# Shaping a nanobody against a BetR N-terminal domain

The surface this nanobody covers is built from short helices and the loops between them. It offers a largely hydrophobic patch of isoleucine, leucine, valine and methionine, bordered by threonines and charged side chains. It belongs to a transcription regulator BetR N-terminal domain-containing protein from Nocardioidaceae.

Target sequence: MLVGMNTFHAAAEAVAGEVRAEMARQRKTQAELATILGTTTATAGRRLDGSVPFDVVELCMVAGWLGTSPDRFTATLPTVAAS

Starting nanobody: EVQLAESGGGLVEPGGSLRLSCAASGRTFSIPLMGWGRQAPGKQRELVATISRNGYTFYVDSVKGRFTISRDNAKNTVYLQMNSLKPEDTAVYYCNARSLEDDDGSTSSWGQGTQVTVSS

Co-folded model of the target and the binder:
């Protein structure tokens, strides 16, 4: 599928927004996210601000940590990009 | 570039056990996320389990309680202990290594796969 780079960035930002919203509801921190992903707080922050996309493996880790499904974070994306 | 070598697949009867191993090479420090995916004939590859270098784990629901993922950070090696195997677990199992880079996003490598067949 040939999808423009702006479409990928918009999807990444939308996913990051949903993750941030769920973390806020549960009072989870960026430092905790870094720990579950095995990375630094700065690297986790780039996922959370959408400048670097979460991939599917990272989203599964995050979803498991937050007690939800990865689909929760992608529900607002166009089905073409998600499928 | 990370190179991945899986081993441990085979043919087992339902209820049996197998232990998969995957060694990663080409990096000098432990990999942030390692894990396993699987692909059954005619299906898309799906995630099975993943483990962070800090020991946090994720499992898909269909394998919880039966599969255990673990890792040896010094060897960059990930293991999957598969117990109580069922015919629906039949698939090629692929090792995955994922680095979370600061500038370019995550990089992901998959191995060549090892066949697991569960049949009576």
């Amino acid at each position: 599928m040939l999808v423009g780079m702006n479409t990928f960035h918009a999807a990444a930002e939308a996913v990051a927004g949903e993750v941030r919203a769920e973390m806020a509801r549960q009072r989870k921190t960026q430092a905790e996210l870094a720990t579950i992903l095995g990375t630094t707080t700065a690297t986790a922050g780039r996922r959370l601000d959408g400048s670097v996309p979460f991939d599917v493996v990272e989203l599964c880790m995050v979803a498991g940590w937050l007690g939800t499904s990865p689909d929760r974070f992608t529900a607002t994306l166009p089905t073409v990009a998600a499928s | 570039e990370v190179q991945l070598a899986e081993s441990g697949g085979g043919l087992v009867e339902p209820g049996g056990s197998l232990r998969l191993s995957c060694a990663a090479s080409g990096r000098t420090f432990s990999i942030p996320l390692m894990g396993w995916g699987r692909q059954a004939p005619g299906k898309q590859r799906e995630l099975v389990a993943t483990i962070s270098r800090n020991g946090y784990t994720f499992y898909v629901d269909s394998v919880k309680g039966r599969f255990t993922i673990s890792r040896d950070n010094a060897k960059n090696t990930v293991y999957l202990q598969m117990n109580s195997l069922k015919p629906e677990d039949t698939a090629v199992y692929y090792c995955n290594a994922r680095s979370l880079e600061d500038d370019d996003g995550s990089t992901s490598s998959w191995g060549q796969g090892t066949q697991v067949t569960v049949s009576s």

Every structure here is a model, and every reported effect on binding comes from computation, not experiment. Residues are numbered sequentially along each chain, not by an antibody scheme. Each design is made from the running best and compared with it, and all substitutions are in the nanobody.

## The CDR loops and the helical face

Pro32→Leu/Tyr56→Ser/Leu100→Asn/Ser106→Lys gives a large decrease in predicted binding. In the starting design, Tyr56 rests on the target's Ile36, Leu100 lies against its Leu37, Thr39 and Glu58, and Ser106 hydrogen-bonds to its Arg47 and Glu58. The variant has no reliable pose. Shrinking two packing side chains and placing a lysine near an arginine could both be costly, but their effects cannot be separated.

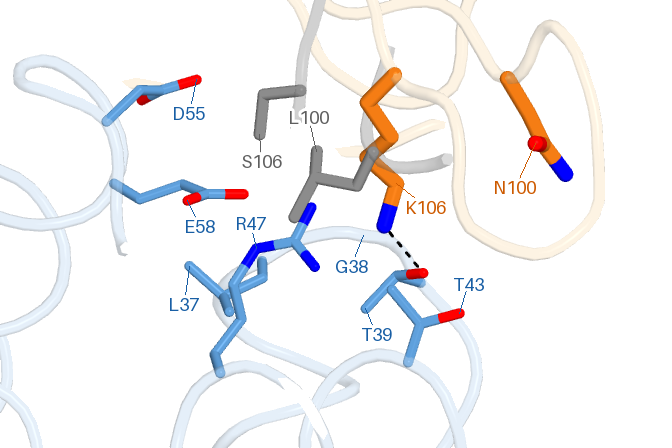
Ser106→Lys and Leu100→Asn near the target's Leu37, Thr39, Arg47 and Glu58, with old side chains gray, new ones orange and target residues blue. In every panel, a dashed line is a polar contact in that particular model; the text counts only contacts that most of the models share.

For Pro32→Met/Tyr56→Asn, the predicted outcome is a steep loss of affinity, again without a dependable pose. Pro32 only grazes the target's Leu37 and Gly38, but proline also restricts the backbone and may help shape CDR1. Asparagine, meanwhile, is probably a poor partner for the target's nonpolar Ile36.

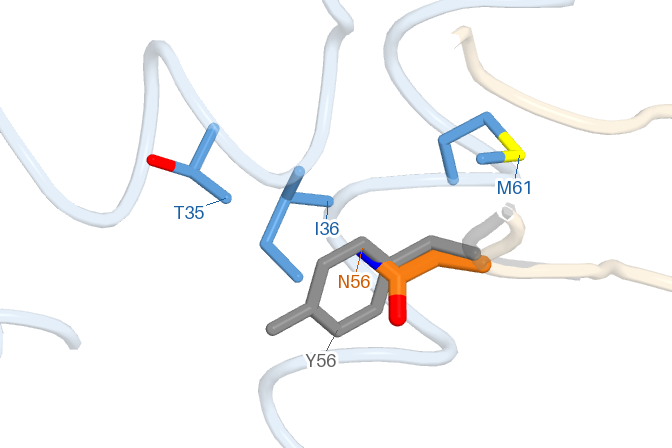
Tyr56→Asn beside the target's Thr35, Ile36 and Met61.

After Gly105→Ser, the predicted affinity is much higher, and this design becomes the running best. Serine, like the glycine before it, only brushes the target's Arg47 and Val52. The differences lie elsewhere: the nanobody's Asp104 gains a hydrogen bond to the target's Thr43, Pro32 settles against Gly38 and Thr39, and Leu100 gives up its packing. Serine allows fewer backbone conformations than glycine, so it may steer CDR3 into a more favorable shape.

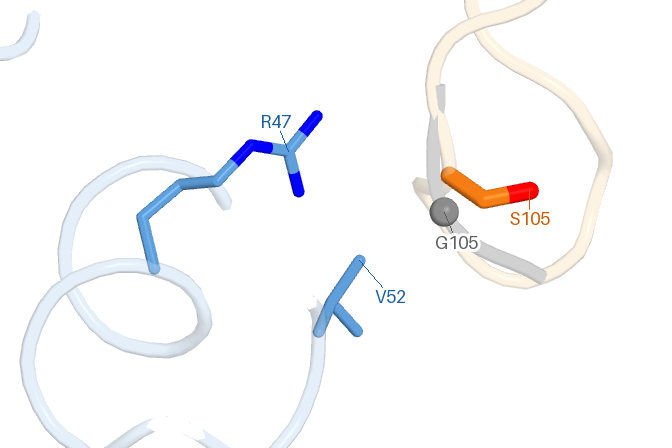
Gly105→Ser near the target's Arg47 and Val52.

## The patch around the target's Met61

Relative to the running best, Phe58→Tyr/Thr107→Val makes the modelled interaction stronger, and both substitutions are kept. The nanobody's Phe58 lies on the target's Cys60 and Gly64, and tyrosine retains those contacts while also reaching Met61. A flat ring suits the exposed helix surface at a glycine. Position 107 has no steady contact in either form, so the tyrosine is the more visible explanation, though it is not tested alone.

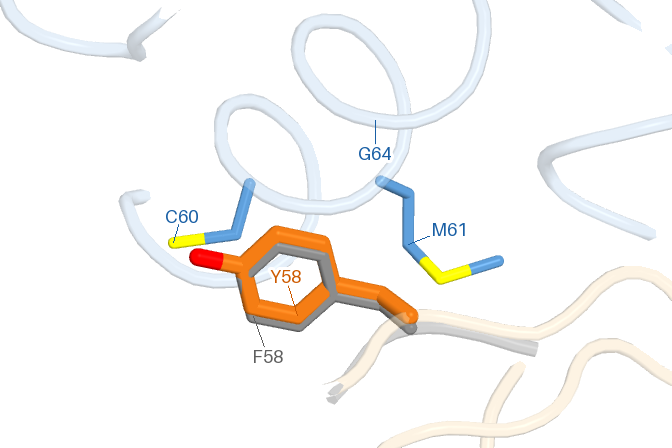
Phe58→Tyr against the target's Cys60, Met61 and Gly64.

Pro32→Arg/Leu33→Glu/Tyr58→Val/Asp103→Gly is expected to weaken the complex severely, and no convincing pose emerges. The nanobody's Leu33 normally nestles among the target's Leu37, Glu58 and Met61. A glutamate there would bring negative charge into a greasy site beside another glutamate. Losing Pro32 and the Tyr58 ring could add to the damage.

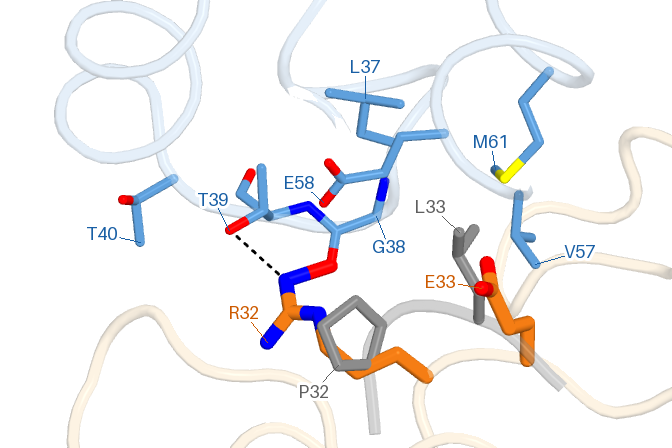
Pro32→Arg and Leu33→Glu near the target's Leu37, Gly38, Thr39, Glu58 and Met61.

## CDR3 and the charged border

With Arg98→Lys/Ser105→Asp, computed binding falls sharply. Lysine preserves arginine's salt bridge to the target's Asp55 and its packing on Val57, and adds contact with Glu58. Aspartate at 105 no longer brushes the target's Arg47. Elsewhere, the nanobody's Pro32 and Ser106 lose packing on Thr39 and Asp55 respectively, while Asn54 gains a hydrogen bond to the backbone of Thr35. These modest shifts do not readily explain so large a drop.

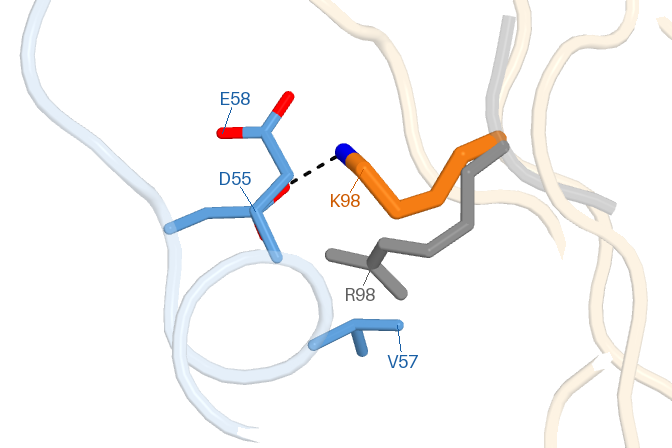
Arg98→Lys beside the target's Asp55, Val57 and Glu58.

The prediction for Pro32→Leu/Leu33→Phe/Ser52→Asp/Ser106→Arg is a major loss of affinity, with no trustworthy pose. In the running best, Ser106 hydrogen-bonds to the target's Asp55. Arginine could pair with that acid in principle, but it is far longer and the target's Arg47 is nearby. The design also enlarges Leu33 and puts a charge at position 52, on the edge of the hydrophobic patch.

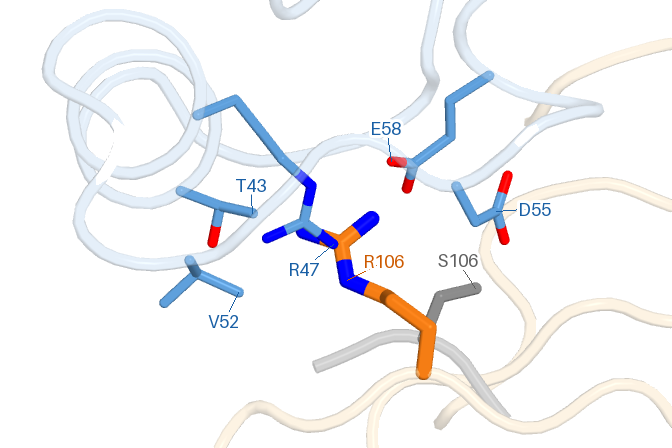
Ser106→Arg, with the variant laid onto the earlier design's pose, near the target's Arg47, Asp55 and Glu58.

After Asp102→Glu, the predicted affinity is about the same, and the running best stands. Neither side chain makes steady contact with the target, so keeping the charge and adding one methylene presumably matters little.

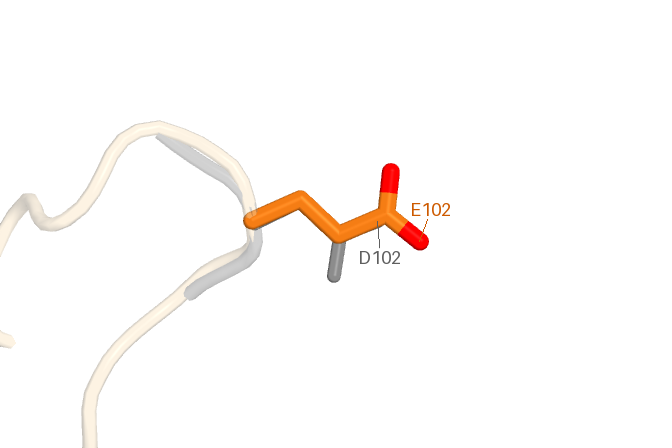
Asp102→Glu, with no target residue close enough to be drawn.

## CDR1 and CDR2 over the target's Ile36 and Leu37

Compared with the running best, Leu33→Thr/Tyr56→Leu makes the modelled interaction much weaker and leaves the pose uncertain. Tyr56 had been lying across the target's Ile36 and Met61, where leucine seems a reasonable chemical match. Threonine at 33 is shorter and more polar than the leucine that reaches the target's Leu37, making it a plausible but unproven culprit.

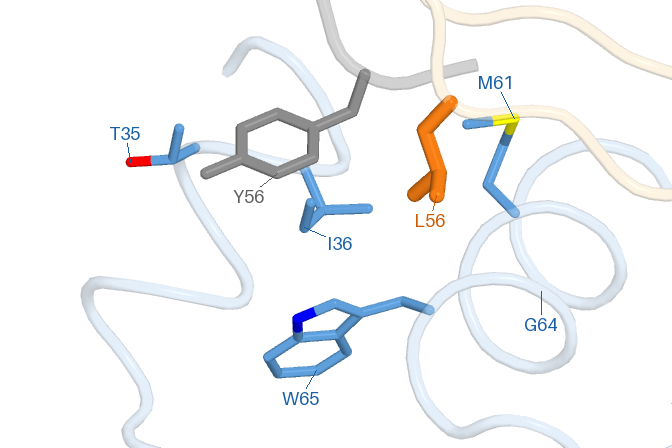
Tyr56→Leu near the target's Ile36, Met61 and Trp65.

Leu33→Ser/Tyr56→Phe is expected to weaken the complex. Serine keeps contact with the target's Met61 but loses Leu37 and Glu58. Phenylalanine holds on to Ile36 and Met61 and adds Trp65, while the nanobody's Ser106 gains a hydrogen bond to the target's Glu58. The likeliest reading is that these additions cannot repay the packing lost at position 33.

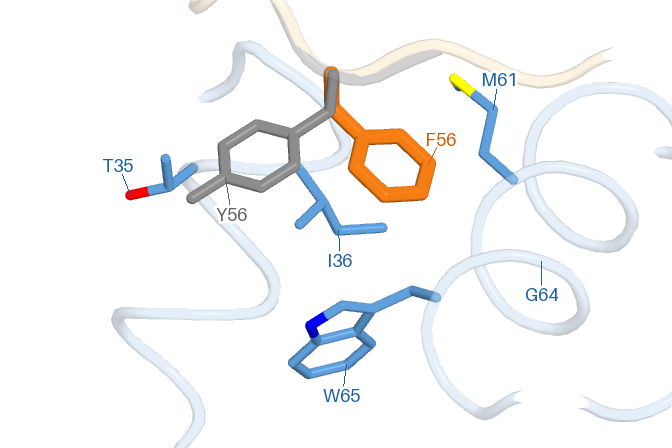
Tyr56→Phe among the target's Ile36, Met61 and Trp65.

## Contacts on either side of the hydrophobic patch

Asn54→Arg/Arg98→Gln brings a large decrease in predicted binding, and the nanobody finds no well-defined pose. Neutral glutamine cannot reproduce Arg98's salt bridge to the target's Asp55. Across the patch, a long charged side chain replaces the compact Asn54 that rests on the target's Thr35. Either change could be responsible.

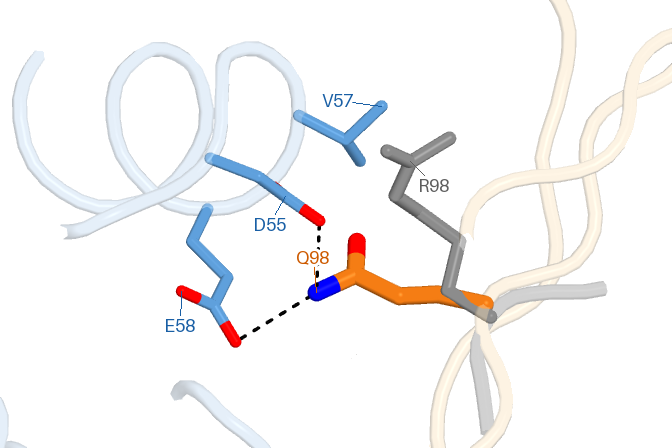
Arg98→Gln beside the target's Asp55, Val57 and Glu58.

For Phe29→Ser/Tyr56→Val/Asp102→Glu/Ser106→Thr, the predicted outcome is a gain of affinity, and all four pass into the running best. Valine covers the target's Ile36 and Met61 as tyrosine did, so a ring appears unnecessary there. Threonine still packs on the target's Asp55, but hydrogen-bonds to Arg47 and Glu58 instead of to Asp55. Its branched shape may help hold the hydroxyl between those partners.

Positions 29 and 102 make no steady contact, and the nanobody's Tyr58 loses its contact with Met61. Asp102→Glu was roughly neutral alone, but the credit cannot be divided among the other three.

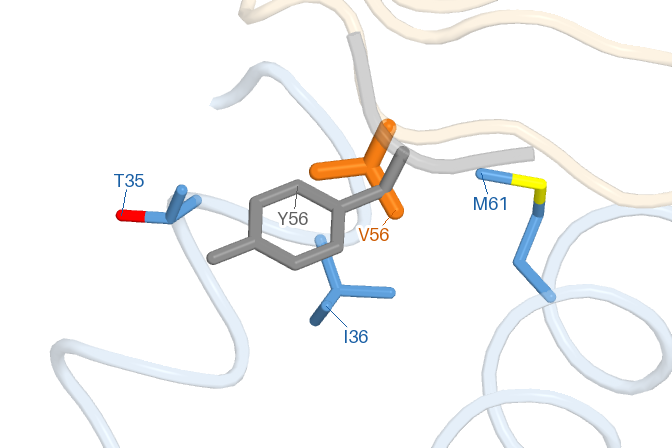
Tyr56→Val near the target's Thr35, Ile36 and Met61.

After Pro32→Met/Leu33→Tyr/Tyr58→Val/Leu100→Tyr, the computed affinity is far lower and the pose is unresolved. Tyrosine may be too bulky for the space Leu33 fills, while valine at 58 may be too short to cover the target's Cys60 and Gly64. Pro32's fit against the target's Gly38 and Thr39 is also at stake, whereas Leu100 was making only glancing contact.

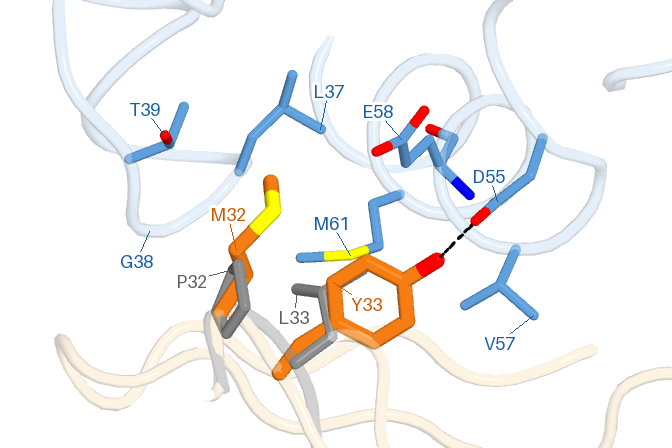
Leu33→Tyr and Pro32→Met near the target's Leu37, Gly38, Thr39, Glu58 and Met61.

## Around the target's Val57 and Arg47

Against the running best, Thr50→Ser/Asn54→Leu/Leu100→Thr/Ser105→Met makes the predicted interaction far weaker, with no credible pose. Thr50 packs on the target's Val57 and Met61, and serine lacks its methyl group. Leucine removes the polar amide beside the target's Thr35. Positions 100 and 105 hardly touch the target, but changing them could disturb the shape of CDR3.

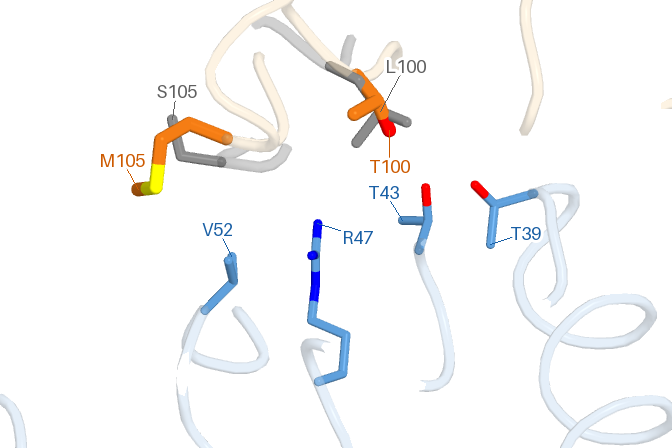
Leu100→Thr and Ser105→Met near the target's Thr39, Thr43, Arg47 and Val52.

Tyr58→Lys/Arg98→Lys is expected to weaken the complex greatly, and its pose cannot be trusted. A flexible, charged chain replaces the ring on the target's Cys60 and Gly64. Lysine at 98 keeps the charge that pairs with Asp55 but lacks arginine's broad guanidinium group. Both designs carrying Lys98 fare badly in the predictions, although each has another substitution too.

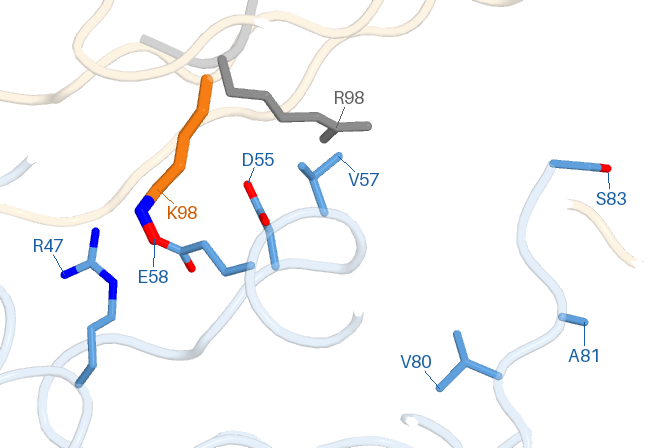
Arg98→Lys near the target's Arg47, Asp55, Val57 and Glu58.

## The turn at the target's Gly38

Pro32→Ile/Ser52→Asn/Val56→Phe/Thr106→Ser produces a large drop in modelled binding. Where Ser52 made only light contact, asparagine hydrogen-bonds to the backbone of the target's Thr35 and Ile36 and packs on Gly38 and Met61. Ser106 keeps threonine's contacts. However, Ile32 loses the target's Gly38, and Phe56 trades Met61 for Thr35. The nanobody's Leu33 also loses Leu37, and Asn54 loses Thr35. The larger side chains may be pushing their neighbors off the surface, at a cost the new hydrogen bonds do not cover.

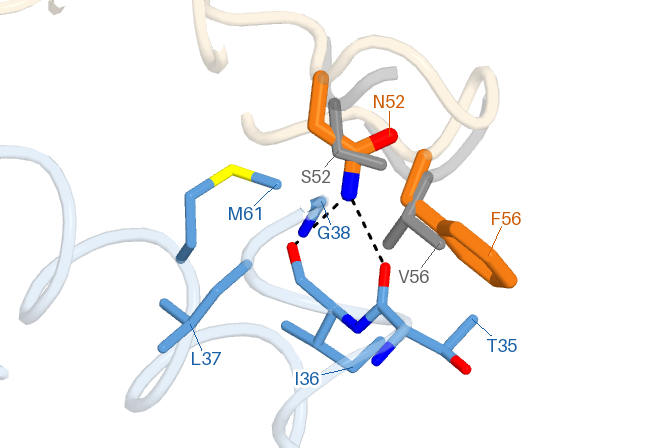
Ser52→Asn and Val56→Phe beside the target's Thr35, Ile36, Leu37, Gly38 and Met61.

## What this target wants from a binder

The best design overall carries Phe29→Ser/Tyr56→Val/Phe58→Tyr/Asp102→Glu/Gly105→Ser/Ser106→Thr/Thr107→Val. It is predicted to bind much more strongly than the starting nanobody, and its interface is modelled with confidence.

Final nanobody: EVQLAESGGGLVEPGGSLRLSCAASGRTSSIPLMGWGRQAPGKQRELVATISRNGVTYYVDSVKGRFTISRDNAKNTVYLQMNSLKPEDTAVYYCNARSLEEDDSTVSSWGQGTQVTVSS

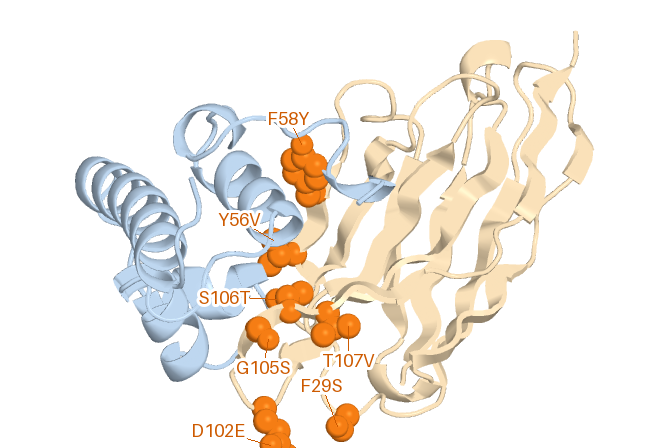
The whole final complex, with the target pale blue, the nanobody pale orange and side chains that differ from the start as orange spheres.

The predictions favor close-fitting, uncharged side chains around the target's Met61. The nanobody's Leu33 spans Leu37, Glu58 and Met61, Thr50 meets Val57 and Met61, and Val56 covers Ile36 and Met61. An aromatic ring at 58 lies over the target's Cys60 and Gly64, with framework Leu47 also touching Cys60. At the rim, Pro32, Arg53 and Asn54 rest on the target's Thr35, Gly38 and Thr39.

Along the charged border, the models favor arginine at 98 for the target's Asp55 and a small hydroxyl side chain at 106 for Arg47 and Glu58. The nanobody's Asp104 forms a salt bridge with the target's Arg46 and hydrogen bonds to Thr43 and, through backbone, Arg47. Serine in place of glycine at 105 is the only predicted gain traced to a single substitution, and it seems to act indirectly.

The predictions argue against replacing Pro32, Leu33 or Arg98, giving up the ring at 58, putting charge into the hydrophobic patch, or placing a long basic side chain at 106. Each warning rests on designs with several substitutions, so it is a recurring pattern and not an isolated effect.